Student: What sequences are we starting from?

Tutor: The target is ribonuclease VapC from Opitutae, possibly just one domain of it: MKYLLDTHAAVWALEESPHLSPRVRDLILDRSPADFVIADVTILEVACLIRSSRLPRKEDPVARLEKLCALFLPVRITTQIAWRAASLDWAHRDPADRLICATALEHDLILVTRARKITEWGAVPVFIVFYVKKFSLCFASH

The starting binder is a nanobody, numbered sequentially rather than by an antibody scheme: QVQLVESGGGLVQAEGSLRLSCLVSGDILVVFAMGWYRQAPGKQREFVARILWNGYTKYADSVRGRFTISKDNSKKTLYLQMGSLQPEDTAVYYCRLELRDSYWGQGTQVTVSS

Predicted structure:
């Protein structure tokens, strides 16, 4: 386990989409599936996106979530991760972002993210996903 | 319970072409990547080509421009189109399927005569 995908990166990978930045594509092309994980809370966040119609409903929602977990191993929220998430010295209150960052810290993972709040906070090692102009309008409409 | 069956190998003259197939059977929800590897006598198995679940491909430098990997999800089949074959392409070619574990076929022989 080396890389933790945030919810955005996991959705882009799941969608089989040219939305992935060239950096993330190259990272995935050169590595084993064992190197990539997601946090448990990402499963819920993707489920919420499907439920709210922010993602296309082309198949059974549970089957889509099962594919996500088959591609990327979910890392369980432990008591240590939960305590770290609650204890982060960070003004950002979003529980999902705190759990994702705590998961990265507890497991010494590099977080694949485009989130400015996380990169500006600077407490977690990151693989930054830069905005690709050709695909920014597709995500901006949601 | 995943099984991989390669086919399409054989004897071909230099500059010739072959198409390898790999039929995937078993109860598989999704595959992270599929690929081709080859092993010549007395050498270690080497990477040839890889295709991700999202269609992105990577090739070994020695085959770039000559070989094309593709898949047909409805037929559960991986392909390797091999063109401009040379004697150094002679090897047993193995199909690989990547989930959390790797699965390998038994291989198909490709022999390129001069």
């Amino acid at each position: 386990m080396k890389y933790l995908l945030d919810t955005h990166a996991a959705v882009w990978a799941l969608e089989e989409s040219p939305h992935l930045s060239p950096r993330v594509r190259d990272l995935i092309l050169d590595r084993s599936p064992a190197d990539f994980v997601i946090a448990d809370v990402t499963i819920l966040e993707v489920a919420c996106l499907i439920r709210s119609s922010r993602l296309p409903r082309k198949e059974d929602p549970v089957a889509r979530l099962e594919k996500l977990c088959a591609l990327f191993l979910p890392v369980r929220i432990t008591t240590q991760i939960a305590w770290r998430a609650a204890s982060l010295d960070w003004a950002h209150r979003d529980p999902a972002d705190r759990l994702i960052c705590a998961t990265a810290l507890e497991h010494d993972l590099i977080l694949v993210t485009r989130a400015r709040k996380i990169t500006e906070w600077g407490a977690v090692p990151v693989f930054i996903v830069f905005y690709v102009k050709k695909f920014s309008l597709c995500f901006a409409s949601h | 319970q995943v099984q991989l069956v390669e086919s399409g190998g054989g004897l071909v003259q230099a500059e010739g072409s072959l198409r390898l197939s790999c039929l995937v059977s078993g109860d598989i929800l999704v595959v992270f990547a599929m690929g081709w590897y080859r092993q010549a006598p007395g050498k270690q198995r080497e990477f040839v080509a890889r295709i991700l679940w999202n269609g992105y491909t990577k090739y070994a430098d020695s085959v770039r421009g000559r070989f094309t990997i593709s898949k047909d999800n409805s037929k559960k089949t991986l392909y390797l189109q091999m063109g401009s074959l040379q004697p150094e392409d002679t090897a047993v070619y193995y199909c690989r399927l990547e989930l959390r574990d790797s699965y390998w076929g038994q291989g198909t022989q490709v022999t390129v005569s001069s």

Every structure and effect we discuss comes from a computed prediction, not a measurement.

Student: Where does the nanobody sit?

Tutor: On helices and loops where the target's hydrophobic I28, L29, P33, F36, L71 and F72 lie among charged E16, R25, D30 and K67. The binder's F32 in CDR1 and W53 in CDR2 cover hydrophobic residues, its R50 hydrogen-bonds to the target backbone, and its K58 forms a salt bridge with target D30. This design is the current lead until another beats it.

Student: True or false: the first trial, L52I with R100K, changes binding very little.

Tutor: True, as predicted. In CDR2, isoleucine rests on target I28 and L29 just as leucine does. In CDR3, lysine gives up arginine's hydrogen bond to the target C69 backbone and its packing on L73, at no evident net cost. The current lead stays.

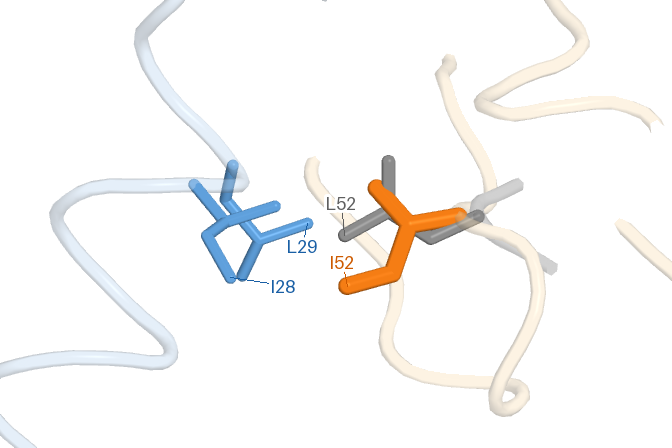
L52I beside target I28 and L29, with the old side chain gray, the new one orange and target residues blue. Throughout, dashed lines are the polar contacts of just the one model drawn; the text goes by what most predictions agree on, which may be fewer bonds.

Student: Is L29P with N54S favourable for binding?

Tutor: The prediction is neutral, so neither is kept. Proline in CDR1 loses leucine's contact with target E66 and K67, suggesting that contact is dispensable. In CDR2, serine lies against target E16 as asparagine does.

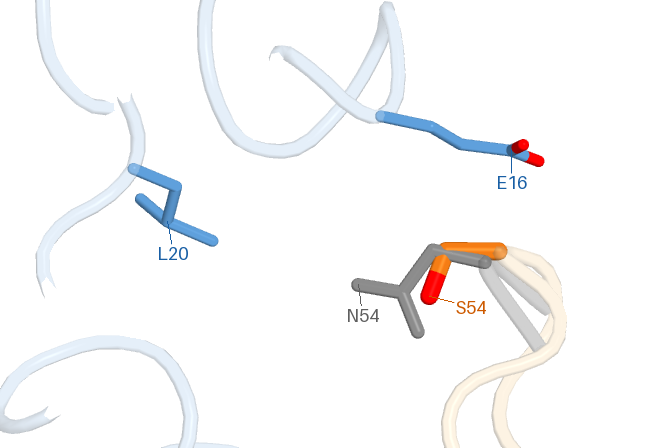
N54S with target E16 and L20.

Student: Does Y56F with R100S disrupt association?

Tutor: Yes, predicted association suffers. Without its hydroxyl, the CDR2 ring at 56 keeps target R25 and adds L29, while binder F32 gains target L71. But short serine loses arginine's contacts with target C69 and L73. Lysine loses those too without a net penalty, so that alone is an incomplete explanation.

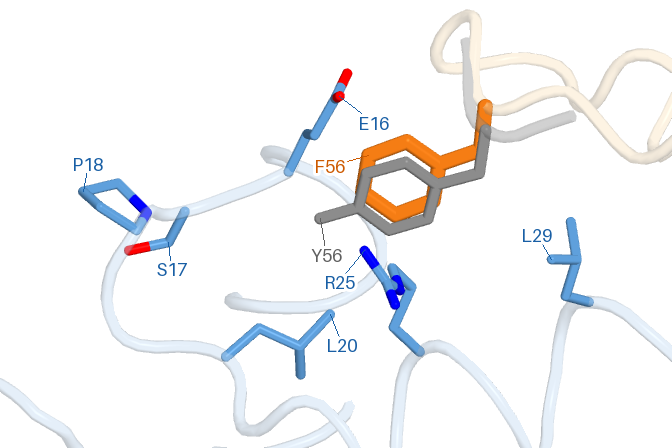
Y56F among target E16, P18, L20, R25 and L29.

Student: How does L52I with N54S compare with the current lead?

Tutor: Its predicted affinity is higher, and both edits carry forward. Binder I52 still meets target I28 and L29, and S54 still meets target E16, so the contacts don't explain the gain. Each edit has appeared in a neutral pair, and neither can take sole credit.

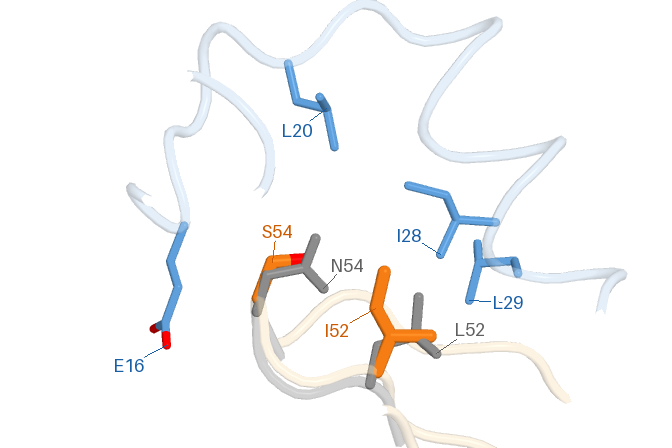
L52I and N54S with target E16, L20, I28 and L29.

Student: Does R50F with Y56R strengthen or weaken the complex?

Tutor: It weakens the modelled complex greatly, leaving no reliable placement. In the current lead, CDR2's R50 hydrogen-bonds to the backbone of target I28, L29 and R31, which phenylalanine's ring cannot do. Arginine at 56 would also bring positive charge near target R25, where tyrosine packs. Either could be responsible.

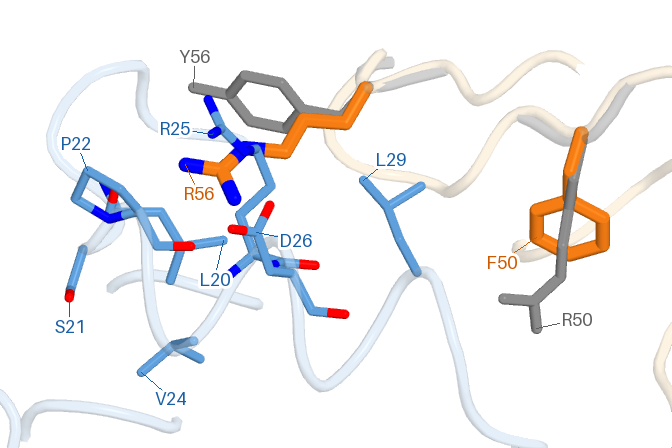
Y56R and R50F, laid onto the earlier design's pose, with target L20, R25, D26 and L29.

Student: True or false: F32P, Y56W and E98H together barely alter binding.

Tutor: False; predicted binding deteriorates sharply, and the pose is uncertain. Proline removes the ring covering target I28, S32, P33 and F36, and may distort CDR1. Tryptophan adds bulk by target R25 and L29, and histidine replaces the CDR3 glutamate against target P33. Their effects can't be separated.

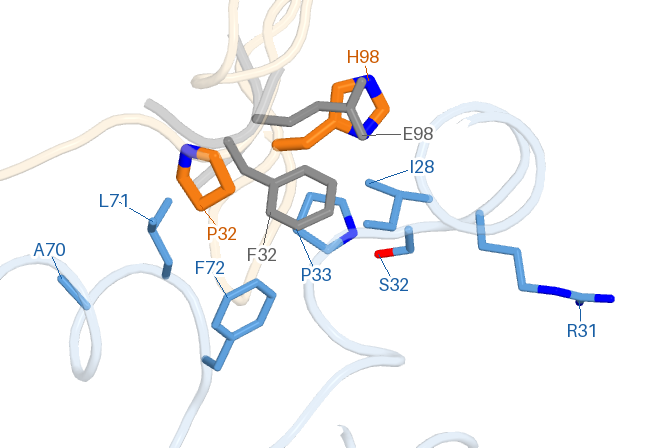
F32P and E98H with target I28, S32, P33 and L71.

Student: Is the combination L29E, I52L and Y56L favourable?

Tutor: No, it is predicted to be unfavourable. Glutamate loses leucine's packing on target E66 and K67. L52 keeps the same partners, but L56 holds only target R25, letting go of L29. Binder W53 also loses its hydrogen bond to the target A13 backbone, so a looser CDR2 may contribute.

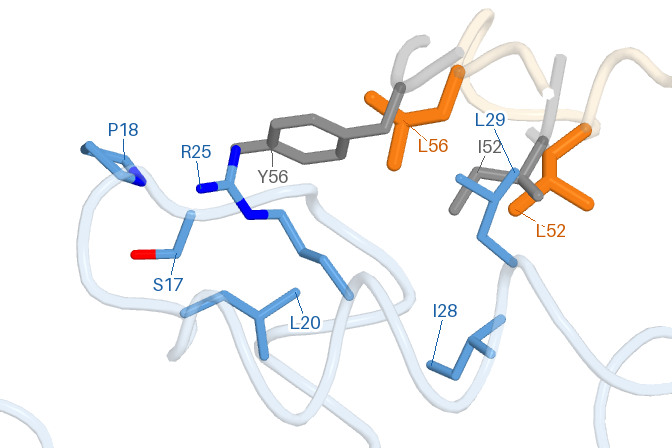
Y56L and I52L with target L20, R25, I28 and L29.

Student: Does V30T with F32L disrupt association?

Tutor: Yes, severely in the prediction, with no trustworthy pose. Threonine puts a hydroxyl where CDR1's valine touches target A70 and L71, and leucine replaces the broad ring over target I28, P33 and F36. Poorer hydrophobic coverage is a plausible cause.

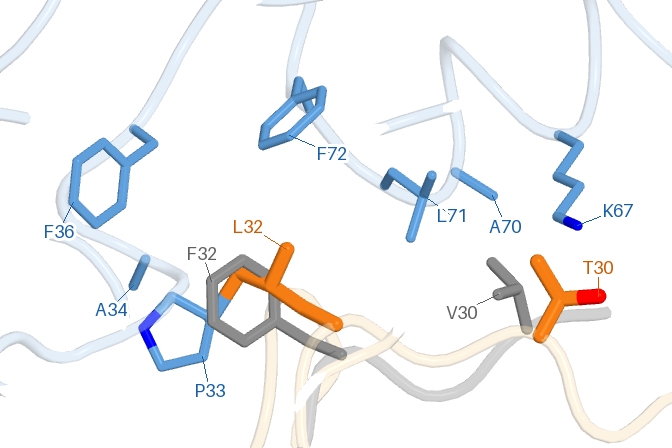
F32L and V30T with target P33, F36, A70 and L71.

Student: How does Y56F with R100F compare in affinity?

Tutor: It is expected to fall short of the current lead. F56 adds target P18 and L20 to R25 and L29, while F100 keeps target L73 but cannot hydrogen-bond to C69. Both trials with Y56F fare worse despite wider packing, though both also replace R100.

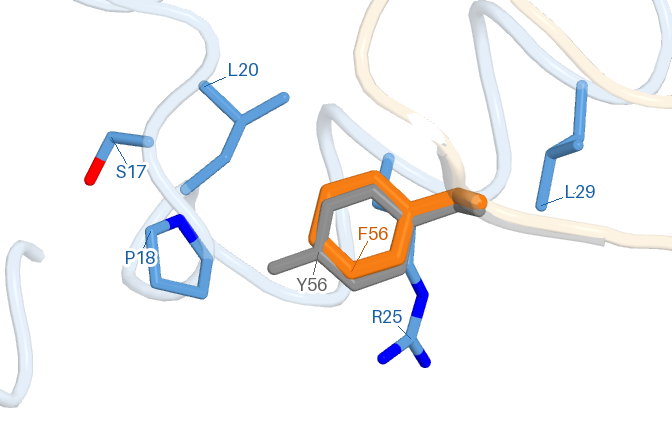
Y56F with target P18, L20, R25 and L29.

Student: Does W53V with E98I strengthen or weaken the complex?

Tutor: The prediction is much weaker, with no dependable pose. Tryptophan spans target A13, I28, L71 and F72 and hydrogen-bonds to the A13 backbone. Little valine probably leaves that patch underfilled, although replacing glutamate beside target P33 may also matter.

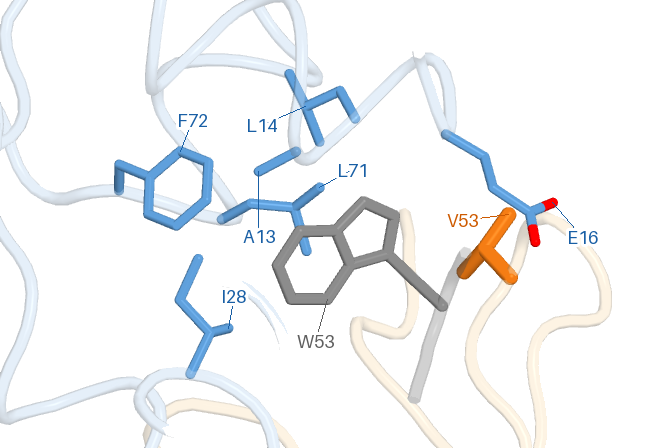
W53V with target A13, I28, L71 and F72.

Student: True or false: V30H with L99Q makes little difference.

Tutor: False; predicted binding improves, and both edits join the current lead. Valine's contacts with target A70 and L71 become histidine's with K67 and A70, and binder L29 leaves target E66 and K67. A polar ring may suit this partly charged edge. Position 99 in CDR3 only grazes target P33 either way, but could matter indirectly.

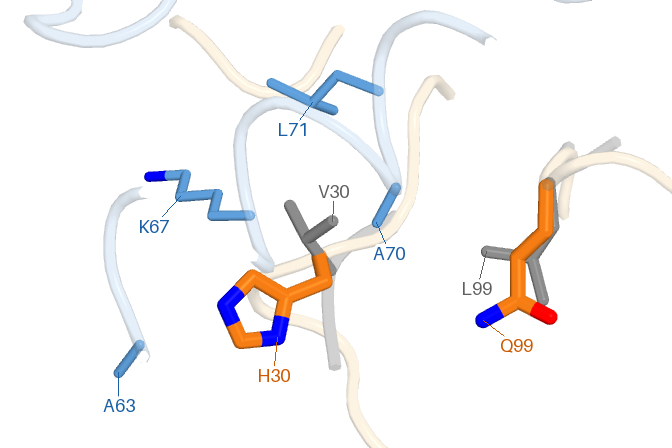
V30H and L99Q with target K67, A70 and L71.

Student: Are A33W, W53I and Q99L favourable together?

Tutor: No, they are predicted to be highly unfavourable, and the placement is unresolved. A large ring replaces a CDR1 alanine that has no stable contact, position 53 loses the ring spanning target A13, E16, I28, L71 and F72, and 99 reverts to leucine. Without a pose, the cause stays open.

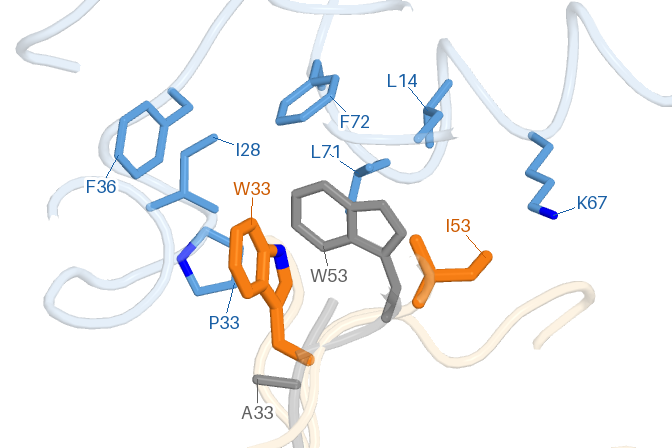
W53I and A33W with target L14, I28, F36, L71 and F72.

Student: Does A33W with D101G disrupt association?

Tutor: Yes, the predicted loss is large. The binder shifts, and W33 takes up target I28 and P33 while binder F32 loses both, along with F36. Binder E98 gains a hydrogen bond to target S32, and CDR3 position 101 stays out of steady contact. With W53 still present, the rings may be competing for room.

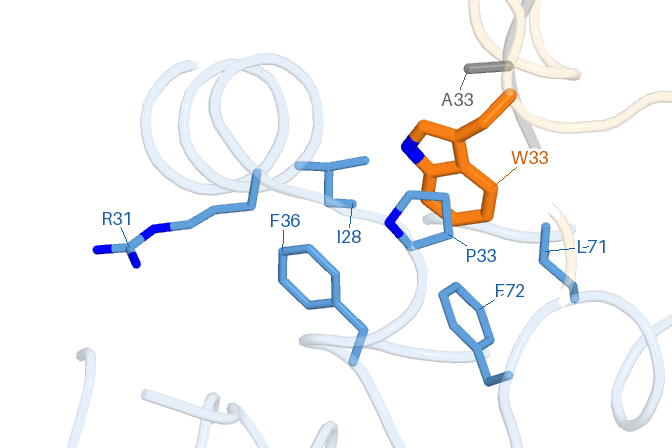
A33W with target I28, P33, F36 and L71.

Student: How does Y56V with T57N compare?

Tutor: It closely matches the current lead in predicted affinity, and isn't kept. Valine loses tyrosine's hydrogen bond to the target P18 backbone but retains R25 and L29 and adds E16. Binder S54 gains a hydrogen bond to E16, while I52 loses target I28. Position 57 only brushes target L29 either way. So 56 apparently need not be aromatic.

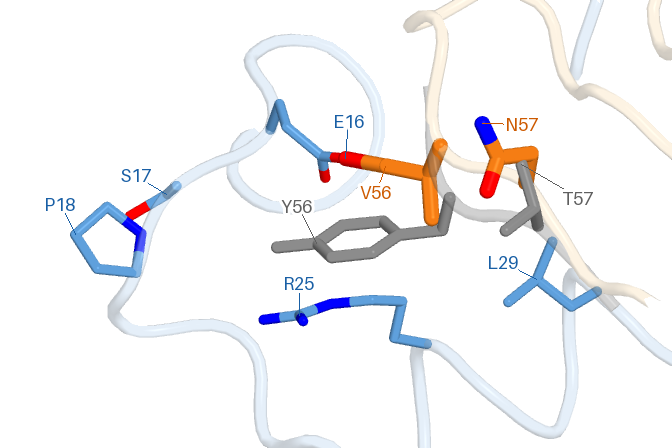
Y56V and T57N with target E16, P18, R25 and L29.

Student: Does A33W with W53I strengthen or weaken the complex?

Tutor: It weakens it greatly in the prediction. W33 packs against target I28, R31, S32, P33 and F36 and hydrogen-bonds to the R31 backbone. But I53 reaches only target L14, and binder R50 loses its backbone bonds to target I28 and R31. The new ring seems not to repay CDR2's losses.

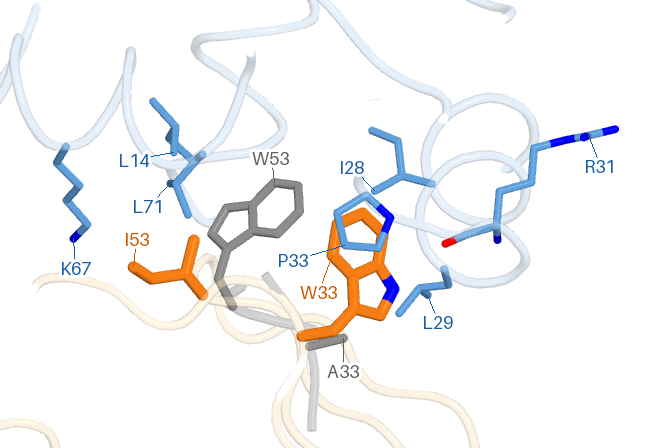
W53I and A33W with target L14, I28, R31, P33 and L71.

Student: True or false: A33W, W53I and G55T together leave binding much the same.

Tutor: False; predicted binding improves, and all three carry forward. In a shifted pose, W33 covers target I28, P33, F36, L71 and F72 and hydrogen-bonds to the L71 backbone. Binder F32 moves over to target K67 and A70, and I53 meets target L14, E16 and L71.

Only G55T separates this from the previous trial, so it makes the difference in this background. Glycine has no steady contact, whereas threonine hydrogen-bonds to target E16 through both backbone and side chain, joined by the binder's S54 backbone. That probably anchors CDR2 so the relocated tryptophan can pay off.

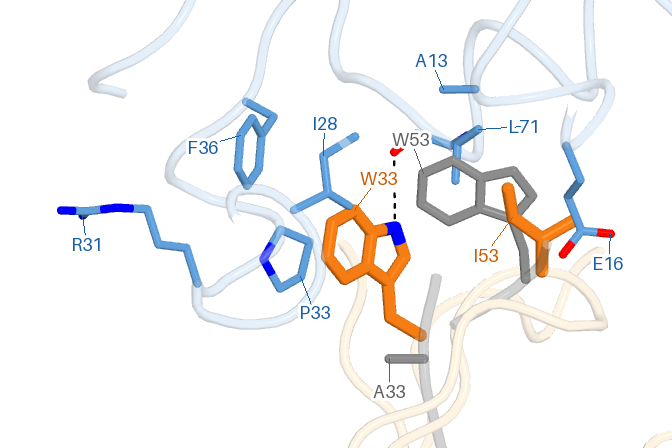
W53I and A33W with target E16, I28, P33, F36 and L71.

Student: Is H30Y with T57Y favourable?

Tutor: It is predicted to be neutral, so the current lead stands. Tyrosine at 30 keeps target K67 and A70 and adds E66, while 57 still only skims target L29. Extra bulk at these edges seems to add little.

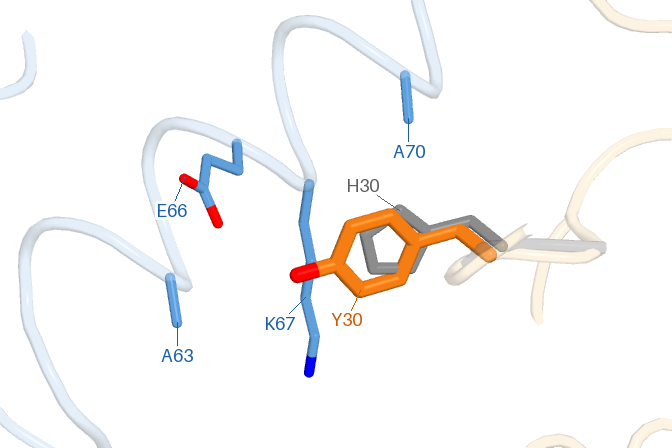
H30Y with target E66, K67 and A70.

Student: Which design is best overall?

Tutor: The one carrying V30H, A33W, L52I, W53I, N54S, G55T and L99Q, with a confidently modelled interface and far better predicted binding than the start: QVQLVESGGGLVQAEGSLRLSCLVSGDILHVFWMGWYRQAPGKQREFVARIIISTYTKYADSVRGRFTISKDNSKKTLYLQMGSLQPEDTAVYYCRLEQRDSYWGQGTQVTVSS

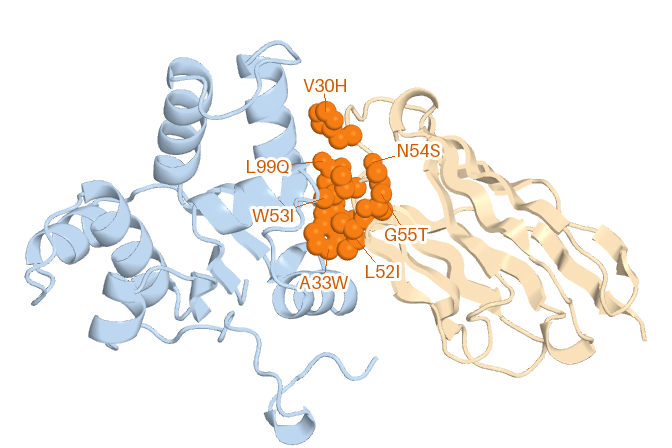
The final complex, with the target pale blue, the binder pale orange and side chains that differ from the start as orange spheres.

Student: What does this target want from a binder?

Tutor: The predictions favor a large aromatic group on the target's hydrophobic patch around I28, L71 and F72. Binder W53 can supply it, but the best arrangement uses W33, a smaller I53, and hydrogen-bond donors at 54 and 55, notably threonine at 55, facing target E16.

They also favor F32 beside a polar ring at 30 near target K67 and A70, and isoleucine at 52 against target I28 and L29. The best design keeps R50 for backbone hydrogen bonds, K58 for target D30, and E98 and R100 against target P33 and L73. Tyrosine or valine at 56 can cover target R25 and L29.

Avoid adding W33 or shrinking W53 without the supporting edits, and be wary of replacing F32 or R50, though those warnings all come from combined edits.